# Substitutions in a minibinder against a DUF1853 protein

The target was a DUF1853 domain-containing protein from Gammaproteobacteria.

Target sequence: MASLQTPSVRHLAWLCHSPQLINDTLSFRPSEYLPHNLTGTLRDWDSDAANAPEVLSAPPHYRLGLYVEQLYECLLRDILGWDVIARNLPIRSAGITLGELDFVVQNPVTGNNEHHEIAIKFYLGYVAPKKADRAPDNLNVRWYGPNARDRLDIKSQRMLQAQSQRCQLPETIETLSALDIRTPPISRIFMPGYLFYPVDRRLTAPSSADPEHARGQWLTLAQARQQTDLANWVVLRKPHWIAPWVQRGAPDKNELKSALEEIETTTTPRLFALLSQDRESNLWQEAERFFVVPESWPER

Starting binder sequence: RRRIRIDDLFDALQRAEREFYASGNNNDDDSSRSIRRLLQQIASDIRALRNGGSSSSSDDDDDDLDDLEEALFLLAKALKR

All structures and binding effects described here were predicted by computation, not measured in experiments.

## D59->Y and E70->Y

Both positions lay in binder helix 3. D59 formed a salt bridge with target R158 and rested against the similarly charged D150, while E70 paired with target K238.

Compared with the starting design, which served as the first template, the mutant was expected to reduce affinity sharply. It could not be placed reliably on the target, so its contacts were unknown. Trading carboxylates for bulky, neutral rings probably removed attraction to this basic surface. The template was kept.

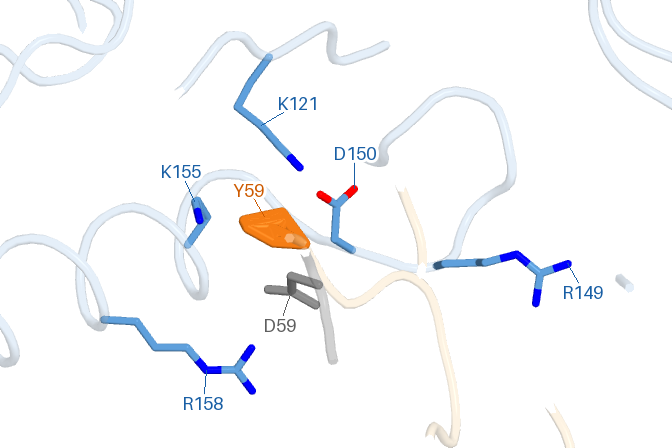
D59->Y overlaid on the template's pose, with the old side chain gray, the new one orange and target K121, R149, D150, K155 and R158 blue. Each close-up shows one of several predicted models, with close polar atoms joined by dashes; the description keeps to bonds found in a majority of the models.

## L13->A and E70->N

Binder L13, in helix 1, lay against target Y62, and binder E70 made the salt bridge with target K238.

A large reduction in affinity was expected, and the mutant was set aside. Neither new residue held a lasting contact. Binder A71 met target Y62, while binder L74 left target R237. The smaller hydrophobic side chain, the missing charge or both could have been responsible.

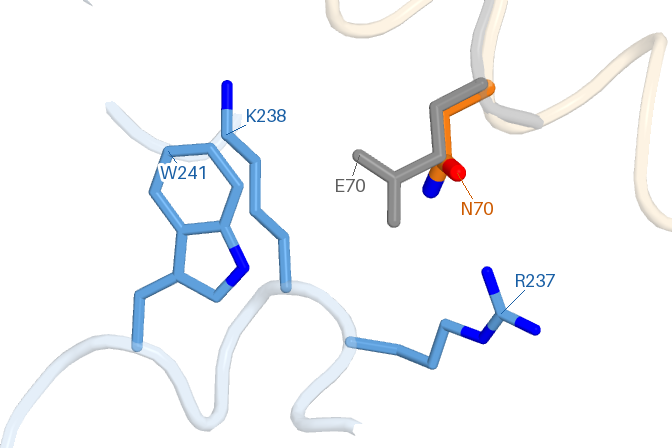
E70->N with target R237, K238 and W241.

## R1->S and D11->A

Neither R1, at the binder's N-terminus, nor D11, in helix 1, touched the target consistently.

Affinity was expected to stay about the same, and the template stood. The serine and alanine also remained clear of the target, which likely explained their tolerance.

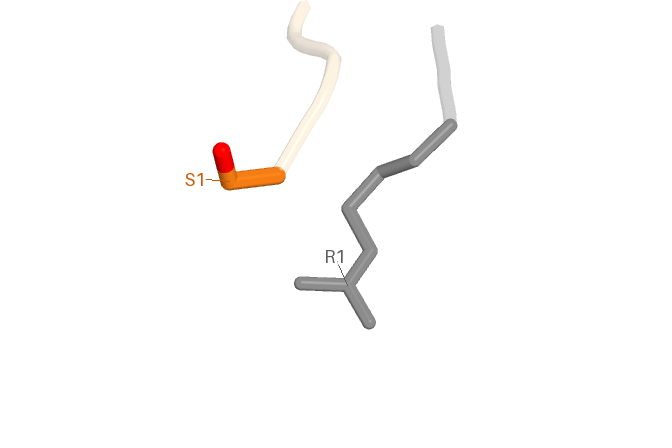
R1->S with the template overlaid on the mutant's pose and no target residue near enough to draw.

## R2->N and R50->Q

Binder R2, in the N-terminal loop, had no regular partner. R50, in helix 2, pressed against target R149, bringing positive charges together.

These substitutions were expected to enhance affinity, and the mutant became the template. Neither new residue engaged the target, but the binder shifted. Its D7 left target R63 and its F10 left Y62 and R63, while its L38 reached Y62 and its R5 reached R149. Relief of repulsion at position 50 was a plausible but incomplete explanation, since R5 now put another positive charge beside R149 and R2 had changed too.

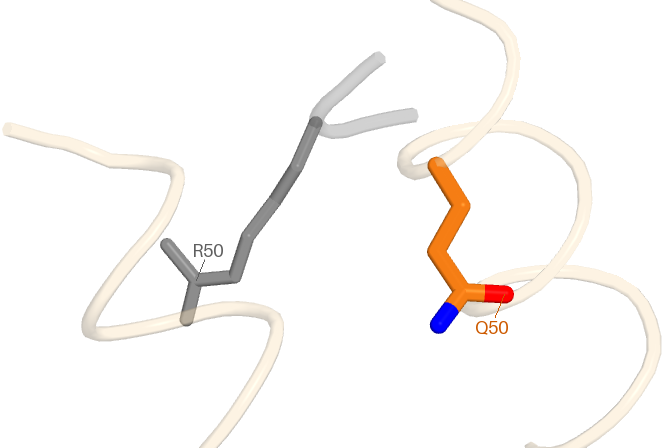
R50->Q with the earlier binder overlaid on the mutant's pose and no target residue in drawing range.

## S57->E and D62->W

S57, in the binder loop before helix 3, had no persistent contact. Binder D62, within that helix, leaned on target R149.

The pair was expected to reduce affinity and was not retained. W62 still lay against R149, and E57 made a backbone hydrogen bond to target R158. The binder moved, recovering the starting contacts of D7 and F10 and losing those of R5 and L38. That rearrangement, or the loss of a negative charge beside an arginine, may have outweighed the new bond.

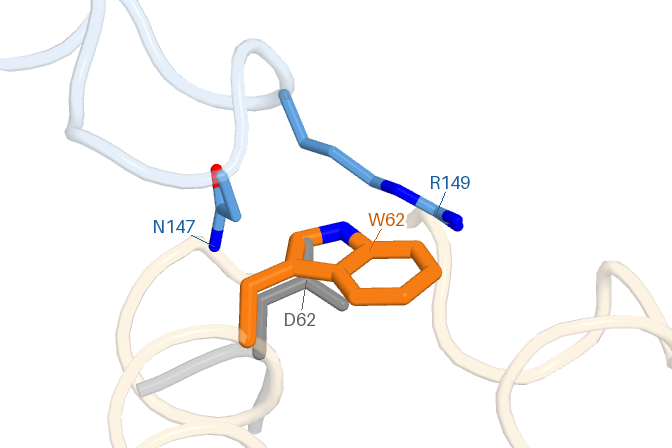
D62->W with target N147 and R149.

## D64->Y and K77->H

In binder helix 3, D64 formed a salt bridge with target R63. K77 paired with target E262, hydrogen-bonded to S258 and sat near the positive R237.

Little change in affinity was expected, so the template remained. Y64 rested against R63, H77 had no stable partner, and binder D45 and D59 lost a salt bridge to R63 and packing against target R158, respectively. The aromatic ring may have compensated by lying against the arginine, and removing the lysine may have eased repulsion along with attraction. Opposing effects of the two substitutions could not be excluded.

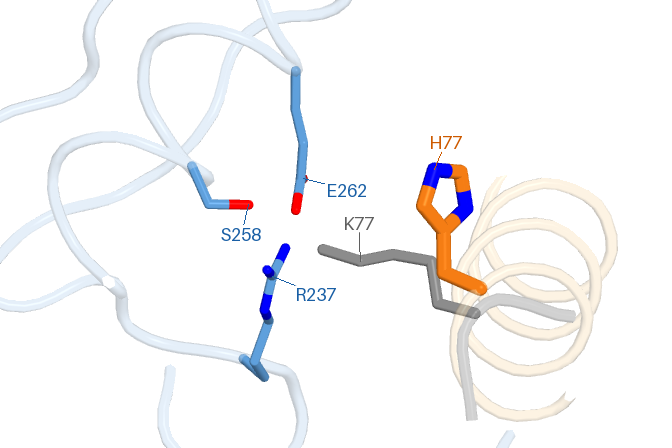
K77->H with target R237, S258 and E262.

## I42->V and D67->E

Binder I42, in helix 2, contacted target Y62. D67, in helix 3, lay against target R63, hydrogen-bonded to the backbone of target L64 and formed a salt bridge with K238.

Although chemically conservative, the substitutions were expected to reduce affinity greatly and were dropped. No dependable bound arrangement emerged. Backbone hydrogen bonds demand precise geometry, so glutamate may have been too long, though the smaller valine could also have loosened the fit around Y62.

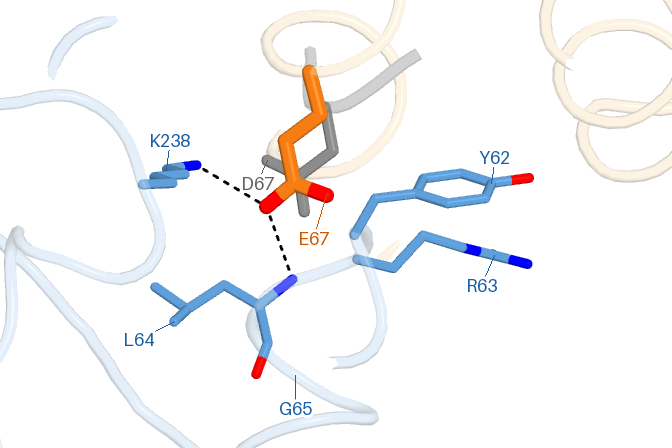
D67->E with target Y62, R63, L64, G65 and K238.

## N51->R and S54->A

Binder N51, in helix 2, and S54, in the following loop, both lacked sustained contact with the target.

The mutant was expected to leave affinity essentially unchanged and was not adopted. Both new residues stayed off the interface. Binder D59 lost its packing against target R158, apparently at little cost.

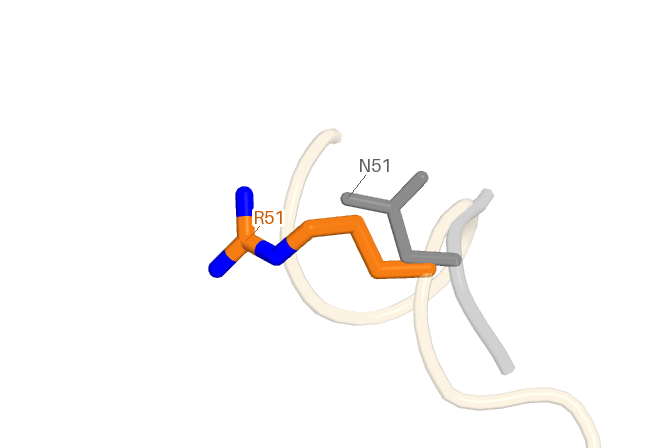
N51->R, with no target residue close enough to show.

## D63->T and D64->E

These neighbors in binder helix 3 made salt bridges, D63 with target K121 and D64 with target R63. D63 also sat near the negative target D150.

The expected result was a steep reduction in affinity, leaving the template in place. T63 hydrogen-bonded to K121, and E64 preserved the bridge to R63. The binder shifted, again exchanging its R5 and L38 contacts for those of D7 and F10. Loss of the charge facing K121 was a likely cause, although the longer glutamate might also have displaced the helix.

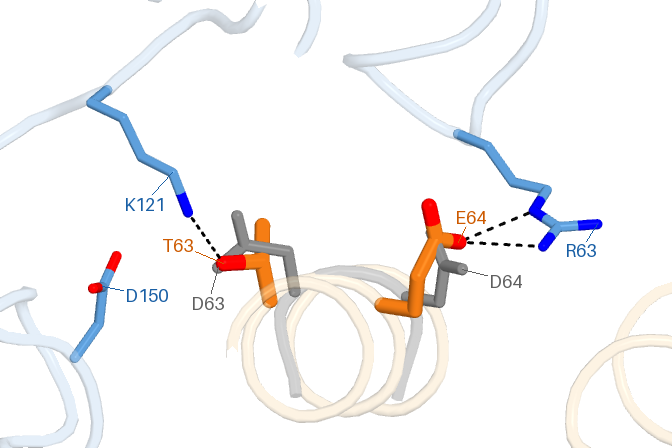
D63->T and D64->E with target R63, K121 and D150.

## S55->Y and S57->E

In the binder loop between helices 2 and 3, S55 grazed target R63 and E100, while S57 had no fixed partner.

Together the substitutions were expected to reduce affinity markedly, and neither was kept. Y55 found no lasting contact, and E57 only brushed target R158. The binder moved, with D7 and F10 engaging in place of R5 and L38. The local contacts did not explain so large a loss, though altered loop geometry might have contributed.

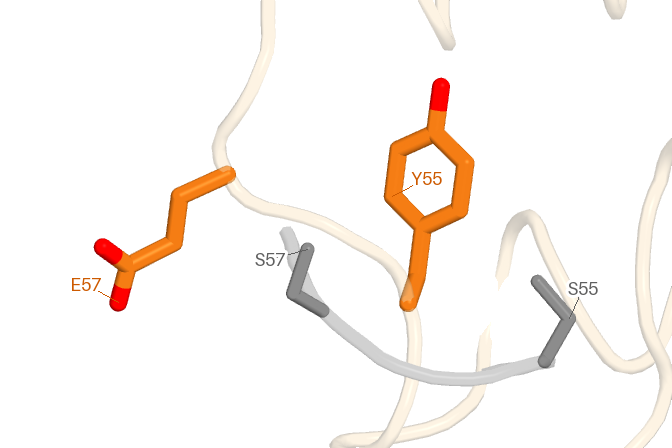
S55->Y and S57->E with the template overlaid on the mutant's pose and no target residue near enough to draw.

## D63->P and F73->Y

Binder D63 paired with target K121 near D150. Farther along helix 3, F73 lay against target E262 and T266.

This mutant was expected to reduce affinity severely and was discarded. Its position on the target could not be predicted with confidence. Proline removed the charge and, lacking a backbone amide hydrogen, probably disturbed the helix. The effect of the added hydroxyl at position 73 could not be separated.

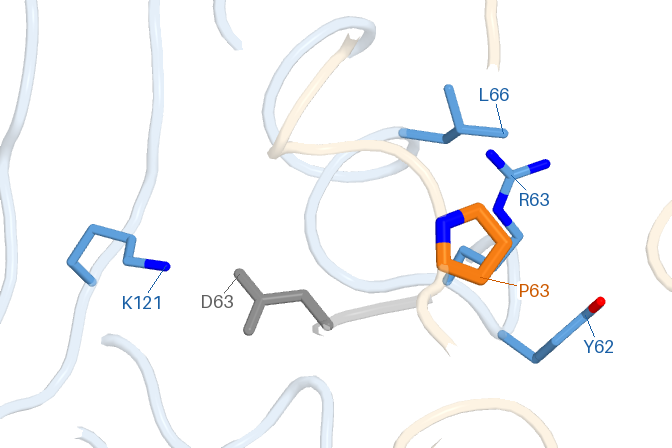
D63->P overlaid on the template's pose, with target Y62, R63, L66 and K121.

## A48->R and L68->M

A48, in binder helix 2, made no regular contact, whereas L68, in helix 3, touched target Y62.

An enhancement of affinity was expected, making this mutant the new template. M68 stayed against Y62, and R48 approached the likewise positive target R63. Binder D64 gained packing against R63, while binder D59 lost packing against target R158. Flexible methionine may have fitted the ring better. The arginine's contact offered no obvious benefit, but neither substitution was tested alone.

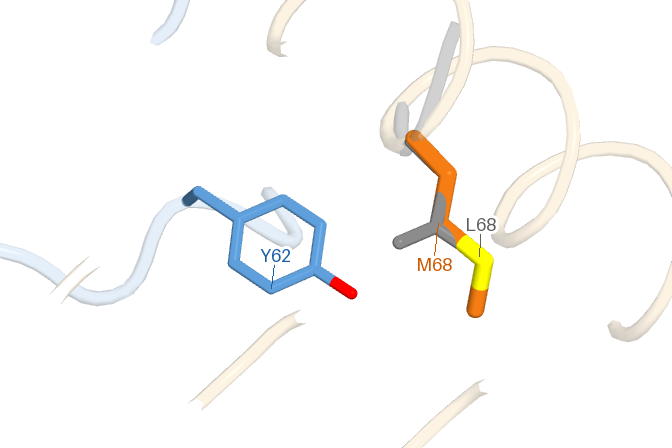
L68->M with target Y62.

## R5->Q and D59->Y

Binder R5, in helix 1, rested on target R149 despite their shared charge. D59, in helix 3, bridged to target R158 beside D150.

The substitutions were expected to reduce affinity, so the template was unchanged. Q5 only skimmed R149 and Y59 held no contact, although binder D66 gained packing against target N147. Losing the R158 salt bridge was a plausible cause, consistent with the earlier D59->Y mutant, but weaker contact with R149 could also have mattered.

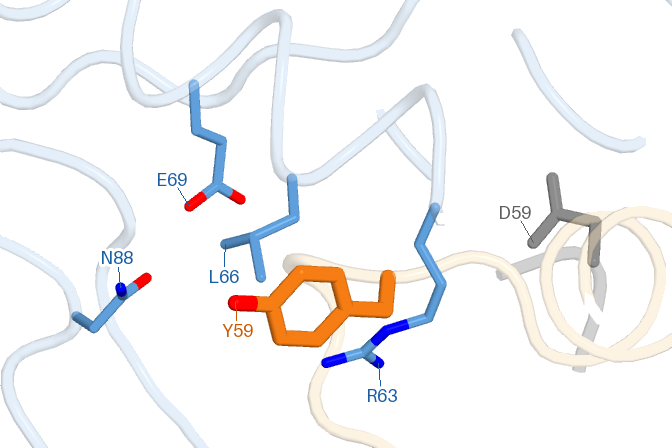
D59->Y with the template overlaid on the mutant's pose, showing target R63, L66, E69 and N88.

## R5->Y and D64->N

In the template, binder R5 lay against target R149, and binder D64 both pressed against target R63 and formed a salt bridge with it.

Reduced affinity was expected, and the mutant was not carried forward. Y5 lost hold of the target, while N64 touched R63 without the charge pairing. Binder E70 gained packing and a hydrogen bond to the backbone of target K238. Because a mutant with neutral Y64 had been tolerated, the missing charge alone was an uncertain explanation. Losing R5, or asparagine's smaller surface than tyrosine's, may have contributed.

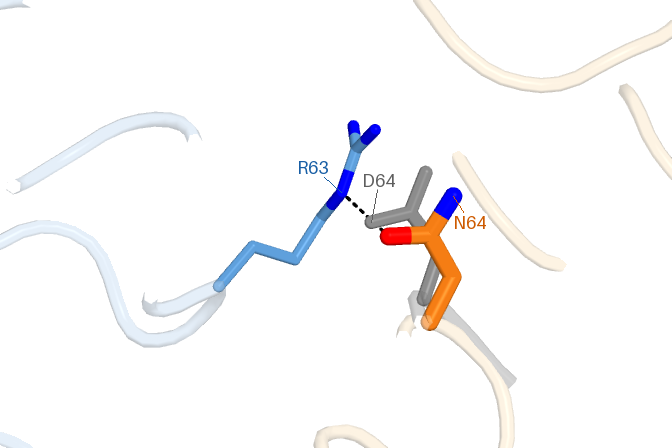
D64->N with target R63.

## Final design and target preferences

The best design carried R2->N, A48->R, R50->Q and L68->M. Together these were expected to enhance affinity greatly over the start, and the interface was predicted with confidence.

Final binder sequence: RNRIRIDDLFDALQRAEREFYASGNNNDDDSSRSIRRLLQQIASDIRRLQNGGSSSSSDDDDDDLDDMEEALFLLAKALKR

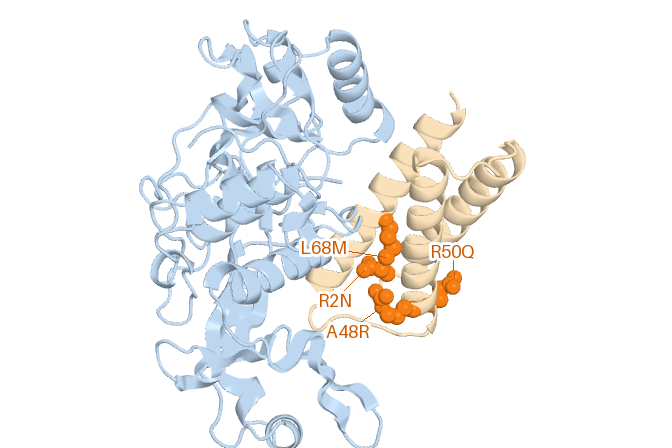
The final complex, with the target pale blue, the binder pale orange and side chains that differ from the start as orange spheres.

The predictions favored an acidic binder helix 3 facing the target's basic residues: D59 with R158, D60 with K155, D63 with K121, D64 with R63, D66 with R149, and D67 and E70 with K238. They also favored enclosing target Y62 with the binder's hydrophobic L38, I42 and M68, supported by polar Q41 and a hydrogen bond from D45. Binder F73 and L74 supplied further nonpolar contact, and neutral glutamine appeared preferable to arginine at position 50.

Since substitutions came in pairs, preferences at single positions remained inferences. The predictions argued against removing the binder's acids at 59, 62, 63 and 70, lengthening D67 while shortening I42, placing proline in helix 3, replacing R5, or introducing glutamate at loop position 57. They left more freedom at binder positions 1, 11, 51 and 54, away from the interface, and tolerated tyrosine at 64 together with histidine at 77.